Designing an antibody against a bacterial lipoyl-binding domain

The binder covers a patch of strands and loops on a bacterial lipoyl-binding domain-containing protein, where leucine, isoleucine and proline side chains lie among polar and charged groups. It is an antibody Fv, made of heavy and light variable domains. All structures and binding outcomes here are computed, and none is measured.

Target sequence: MPNTVIKMPQLGESVAEGTIGRWLKKPGDRVERDEPLVEIQTDKVNAEVPSPVAGILQQILLPEGTTASVKTDMAIIGDESPDAASPPSASDAPGAQGPEGTTSQRTPLRRRR

Starting design: VH: DVQLKQSGPGLVQPSQSLSITCTVSGFSLTSYHVHWVRQSPGKGLEWLGVILTNGETHYNAAFISRLTISKDNSKSQVFFKMNSLQANDTGIYYCGRQAYAISLDYWGQGTSVTVSS VL: DIQMTQTTSSLSASLGDRVTISCRASQDIRDWLNWYQQKPDGTVKLLIYYASRLASGVPSRFSGSGSGTDYSLTISNLEQEDIATYFCQQGHLFPLTFGGGTKLEIK

Binder residues carry H: for the heavy chain or L: for the light chain, while target residues have no prefix. Numbering is sequential along each chain. At the start, the heavy loops meet the stretch from I60 to P63 and reach S69 and T72, while the light loops lie around W23, P27 and E64. Each step mutates the best design so far, called the template, and is compared with it.

Q: What does H:E56->N + H:I102->K do?

A: The pair is predicted to bind far worse. In the template, H:E56 in CDR-H2 hydrogen-bonds to S69, and H:I102 in CDR-H3 rests against I60, L61, L62 and P63. The variant cannot be placed reliably, so its contacts are unknown. A charged lysine plausibly suits that nonpolar stretch poorly, but this step cannot separate the two mutations.

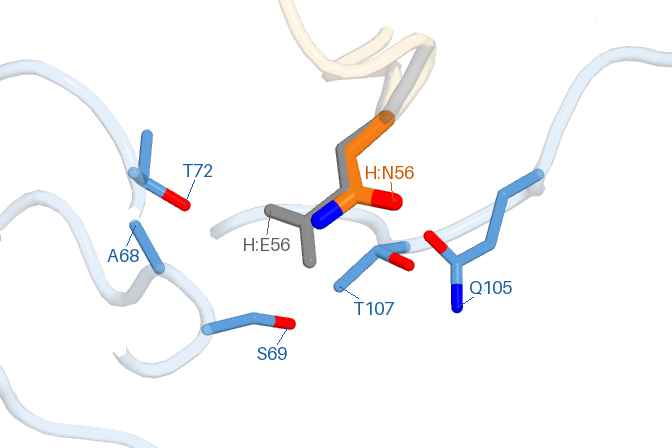
H:E56->N near A68, S69 and T72, with the old side chain gray, the new one orange and target residues blue. In every panel, a dashed line is a polar contact in that particular model; the text counts only contacts that most of the models share.

Q: How does H:N54->E fare in CDR-H2?

A: Predicted binding is much weaker. The asparagine hydrogen-bonds to T72, and no trustworthy complex emerges with glutamate. Being longer, charged and unable to donate a hydrogen bond, the new side chain may be a poor partner for that threonine.

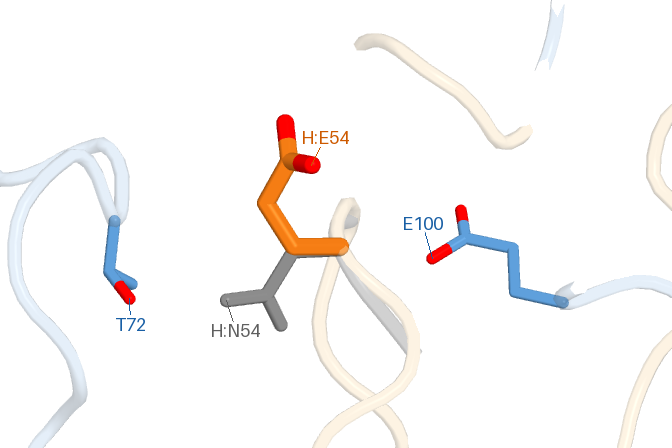
H:N54->E, shown with target residues T72 and E100.

Q: What follows from L:R30->M in CDR-L1?

A: This design is far inferior by the score, and its placement is uncertain. Although close to the positive R22, the arginine forms a salt bridge with E64 and a hydrogen bond to the W23 backbone. Methionine can replace neither, which probably outweighs any relief from charge repulsion.

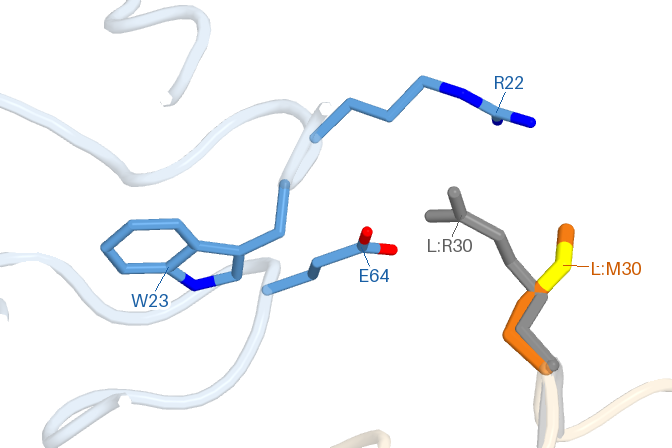
L:R30->M beside R22, W23 and E64.

Q: What about L:L93->Q in CDR-L3?

A: It is predicted to bind better and becomes the template. Leucine lies against E64, whereas glutamine only grazes P63 and E64 as the binder shifts. A polar side chain may be more comfortable beside the acid, but the contacts do not clearly explain the gain.

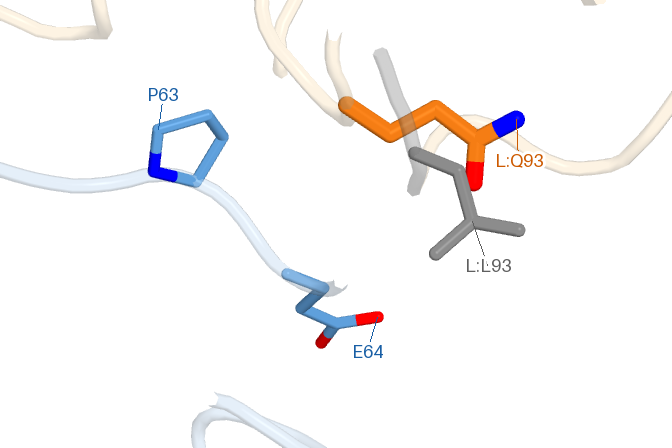
L:L93->Q beside P63 and E64.

Q: How does H:E56->Y + L:Y49->G compare?

A: Predicted binding is far weaker. The hydrogen bond from H:E56 to S69 disappears, and the tyrosine merely brushes T67 and A68 in a shifted pose. In the framework, glycine gives up the faint contact of L:Y49 with P82, D83 and A84. Removing that ring could also loosen support for nearby loops, so either mutation may be responsible.

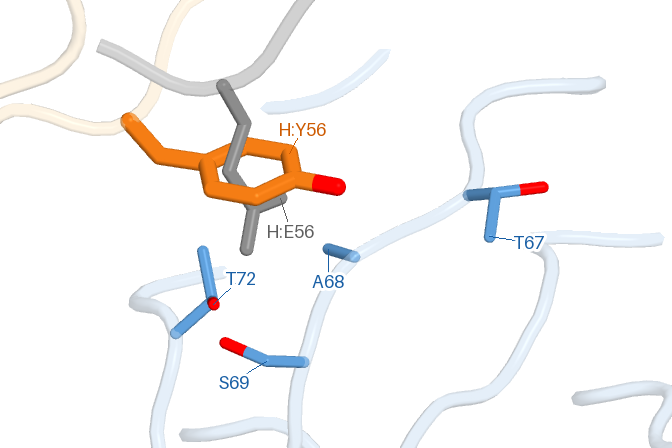
H:E56->Y with T67, A68, S69 and T72.

Q: What happens with H:Q98->K + L:F94->N?

A: The variant is predicted to bind much worse. H:Q98 in CDR-H3 hydrogen-bonds to the L61 backbone, and L:F94 in CDR-L3 sits against P63 and T66. No dependable pose remains after the change. Adding charge near the nonpolar center and removing a ring from the proline are both plausible costs, though neither is isolated.

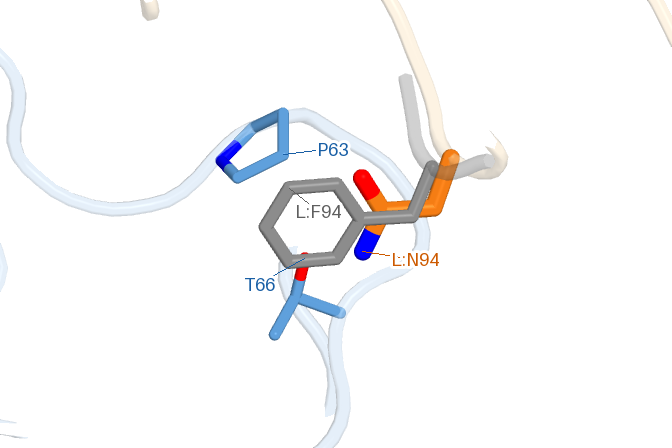
L:F94->N next to P63 and T66.

Q: What is the effect of H:R97->L at the base of CDR-H3?

A: It is inferior by the score. Arginine only skims S86, and leucine has no lasting target contact. The binder shifts and even gains a backbone hydrogen bond between H:Y100 and I60, so the contacts leave the loss unexplained.

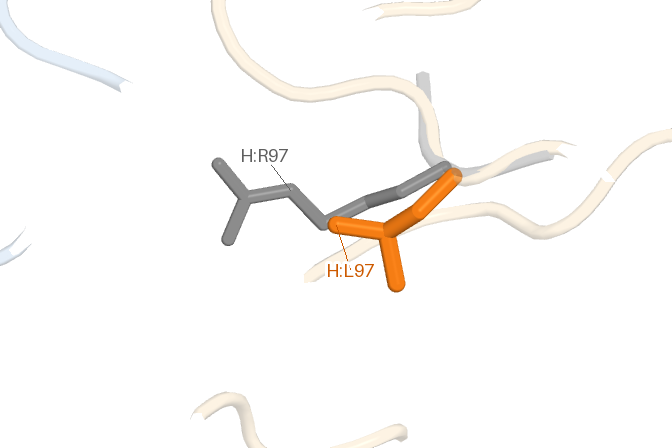
H:R97->L, with no target residue near enough to draw.

Q: How does L:W32->F fare in CDR-L1?

A: Predicted binding is stronger, and the mutation joins L:L93->Q in the template. Both rings rest on P27 and I60. As the pose adjusts, H:I102 loses its contact with L62 and L:H92 loses a hydrogen bond to E64. The smaller ring may fit more easily, although the contacts alone do not account for the improvement.

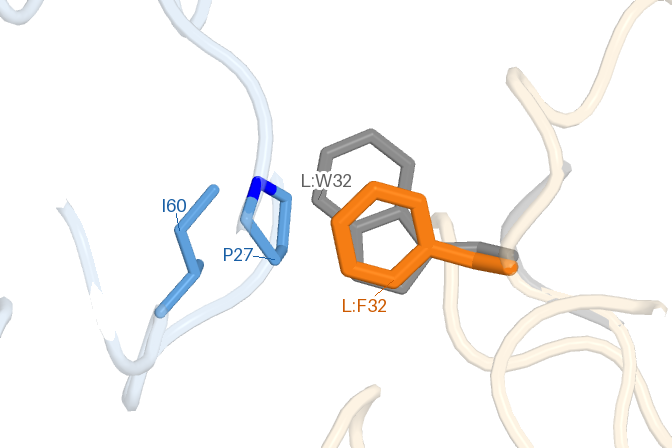
L:W32->F with P27 and I60.

Q: What does H:E56->S do?

A: The design is predicted to bind worse. Glutamate hydrogen-bonds to S69, while serine makes no stable contact in the shifted complex. Serine is polar too, but it is probably too short to span the gap.

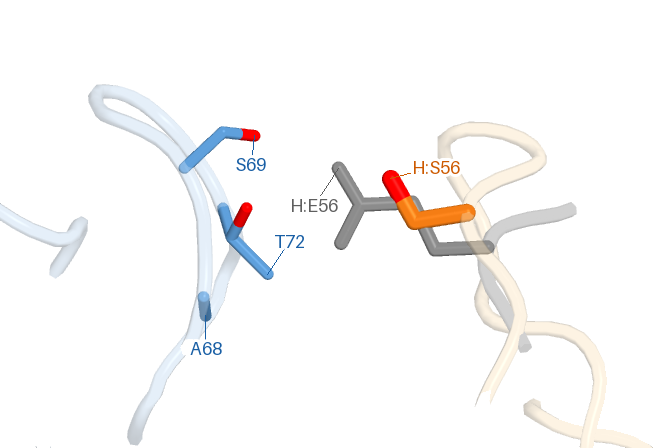
H:E56->S with A68, S69 and T72.

Q: And L:Y50->A in CDR-L2?

A: Predicted binding is weaker. Tyrosine lies against P27, and alanine loses touch with the target. The binder moves, restoring contact between H:I102 and L62 and giving L:D31 a salt bridge with K26. These gains apparently cannot replace the broad contact that an aromatic ring offers a proline.

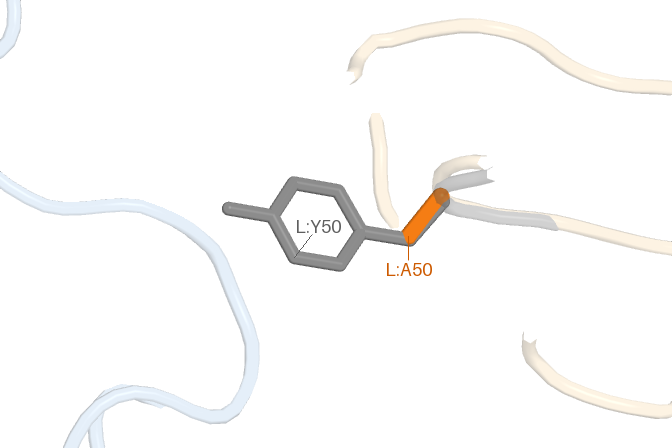
L:Y50->A, with no target residue within drawing range.

Q: What comes of H:E56->Q + L:F94->Y?

A: Predicted binding is about the same, so the template stays. Glutamine trades the hydrogen bond to the S69 side chain for bonds to the T67 and S69 backbone, and it leans on A68. Tyrosine covers P63 and T66 as phenylalanine does. A shift also brings H:I102 onto L62 and L:Y49 onto P88, with no net benefit. Both mutations roughly preserve size, which may be why the pair is tolerated.

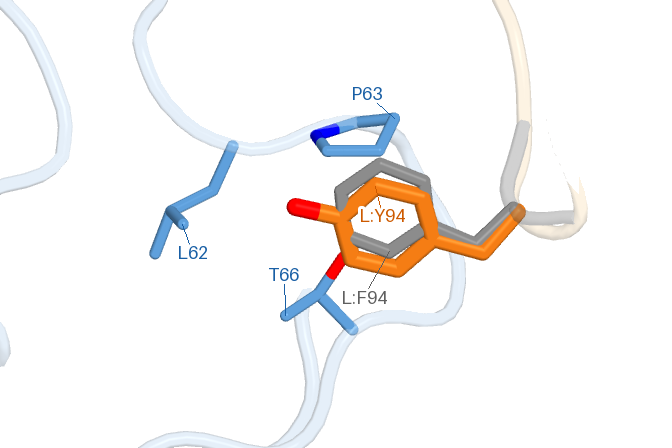
L:F94->Y near L62, P63 and T66.

Q: How does H:H33->F + H:Y100->N compare?

A: It is far superior by the score, and both mutations enter the template. In CDR-H1, histidine contacts L61, whereas phenylalanine reaches L61, L62 and D73. In CDR-H3, tyrosine lies against Q58 and Q59, and the smaller asparagine keeps only Q59. The binder resettles, with H:T53 hydrogen-bonding to D73 and H:I102 meeting L62. A nonpolar ring should suit the leucines and a small amide may suit the polar edge, but the credit belongs to the pair.

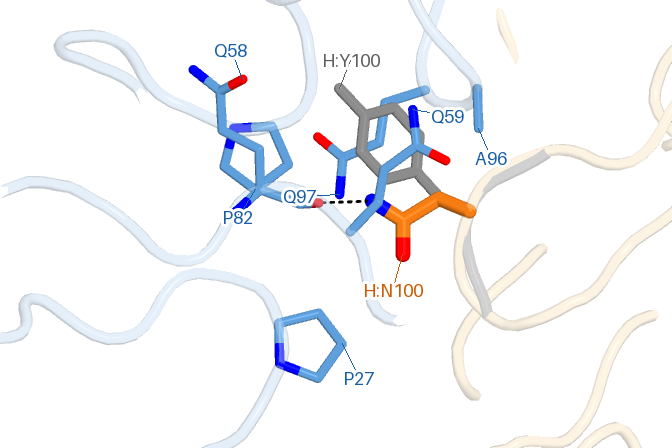
H:Y100->N among P27, Q58, Q59 and P82.

Q: What is the effect of H:Y32->K in CDR-H1?

A: The variant is roughly level by the score and is not carried forward. Tyrosine hydrogen-bonds to the P94 backbone, while lysine just brushes Q59 after a shift. This suggests that the bond to P94 contributes little.

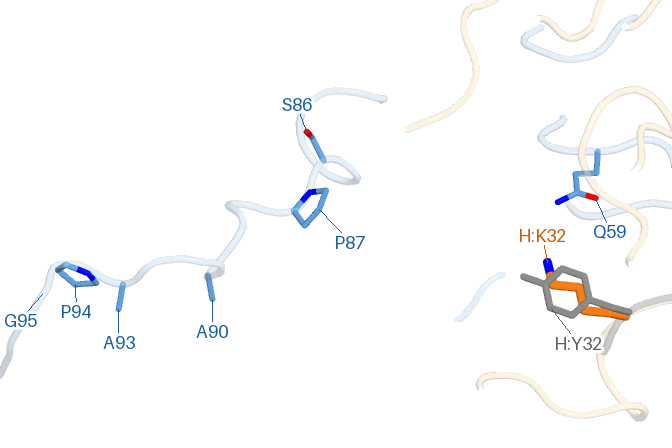
H:Y32->K with Q59, A93, P94 and G95.

Q: What happens with H:R97->Y?

A: It is predicted to bind worse. Arginine has only a glancing contact with P94 in this template, tyrosine has no steady contact, and the binder takes a different pose. Since leucine also does worse here, arginine may help shape CDR-H3, a role that target contacts would not reveal.

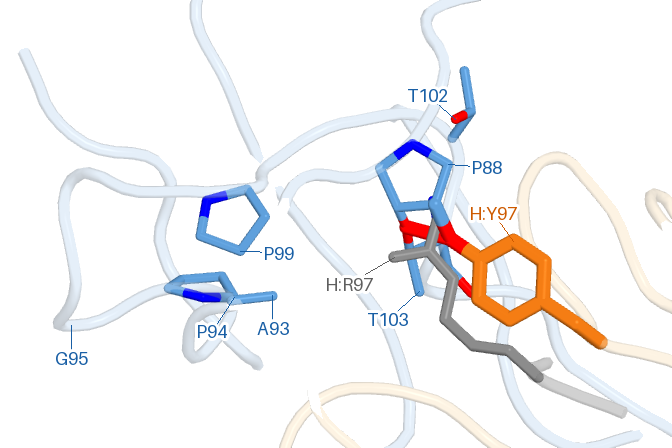
H:R97->Y with P88, A93, P94 and G95.

Q: What does L:F94->Y do on its own?

A: Predicted binding is essentially unchanged, and the template keeps phenylalanine. Either ring covers P63 and T66, despite some movement of the binder. The ring seems to do the work, with little effect from the added hydroxyl.

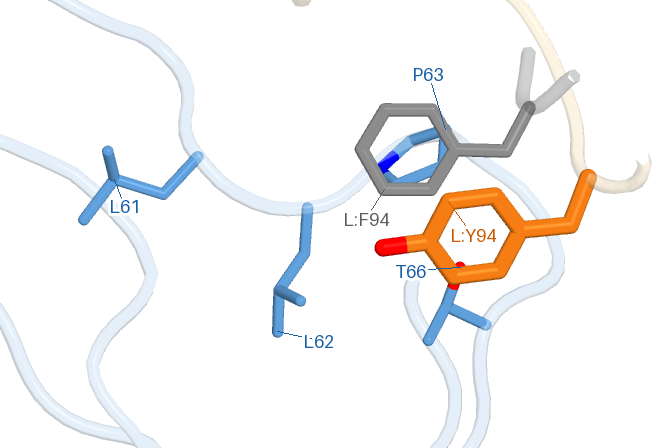
L:F94->Y alongside L61, L62, P63 and T66.

The best design overall carries H:H33->F + H:Y100->N + L:W32->F + L:L93->Q. It is predicted to bind far better than the start, and its interface is modelled with confidence.

Final design: VH: DVQLKQSGPGLVQPSQSLSITCTVSGFSLTSYFVHWVRQSPGKGLEWLGVILTNGETHYNAAFISRLTISKDNSKSQVFFKMNSLQANDTGIYYCGRQANAISLDYWGQGTSVTVSS VL: DIQMTQTTSSLSASLGDRVTISCRASQDIRDFLNWYQQKPDGTVKLLIYYASRLASGVPSRFSGSGSGTDYSLTISNLEQEDIATYFCQQGHQFPLTFGGGTKLEIK

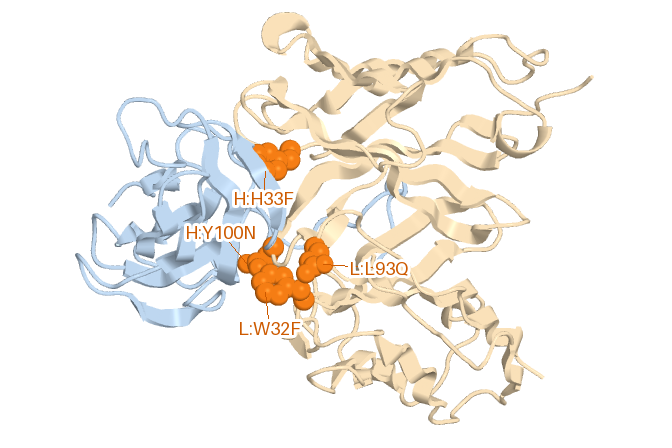
The whole final complex, with the target pale blue, the binder pale orange and the side chains that differ from the start as orange spheres.

For this target, the predictions favor nonpolar cover over P27 and the stretch from I60 to P63. H:F33, H:L52 and H:I102 gather around the leucines, with H:F33 favored in combination with the smaller, polar H:N100. Aromatic rings at L:32, L:50 and L:94 meet the prolines. Phenylalanine is preferred to tryptophan at L:32, while phenylalanine and tyrosine serve about equally at L:94.

Around that center, the predictions favor polar side chains of suitable reach: arginine at L:30 for E64 and the W23 backbone, asparagine at H:54 for T72, and glutamate or probably glutamine at H:56 for S69. They also favor glutamine over leucine at L:93 and keeping arginine at H:97, though neither has much target contact. They argue against placing methionine at L:30 or glutamate at H:54, and against trimming H:56 to serine or L:50 to alanine. Lysine in place of the backbone-binding H:Q98 or the nonpolar H:I102 is suspect too, as is losing the ring at L:49 or L:94, but that evidence comes only from paired mutations.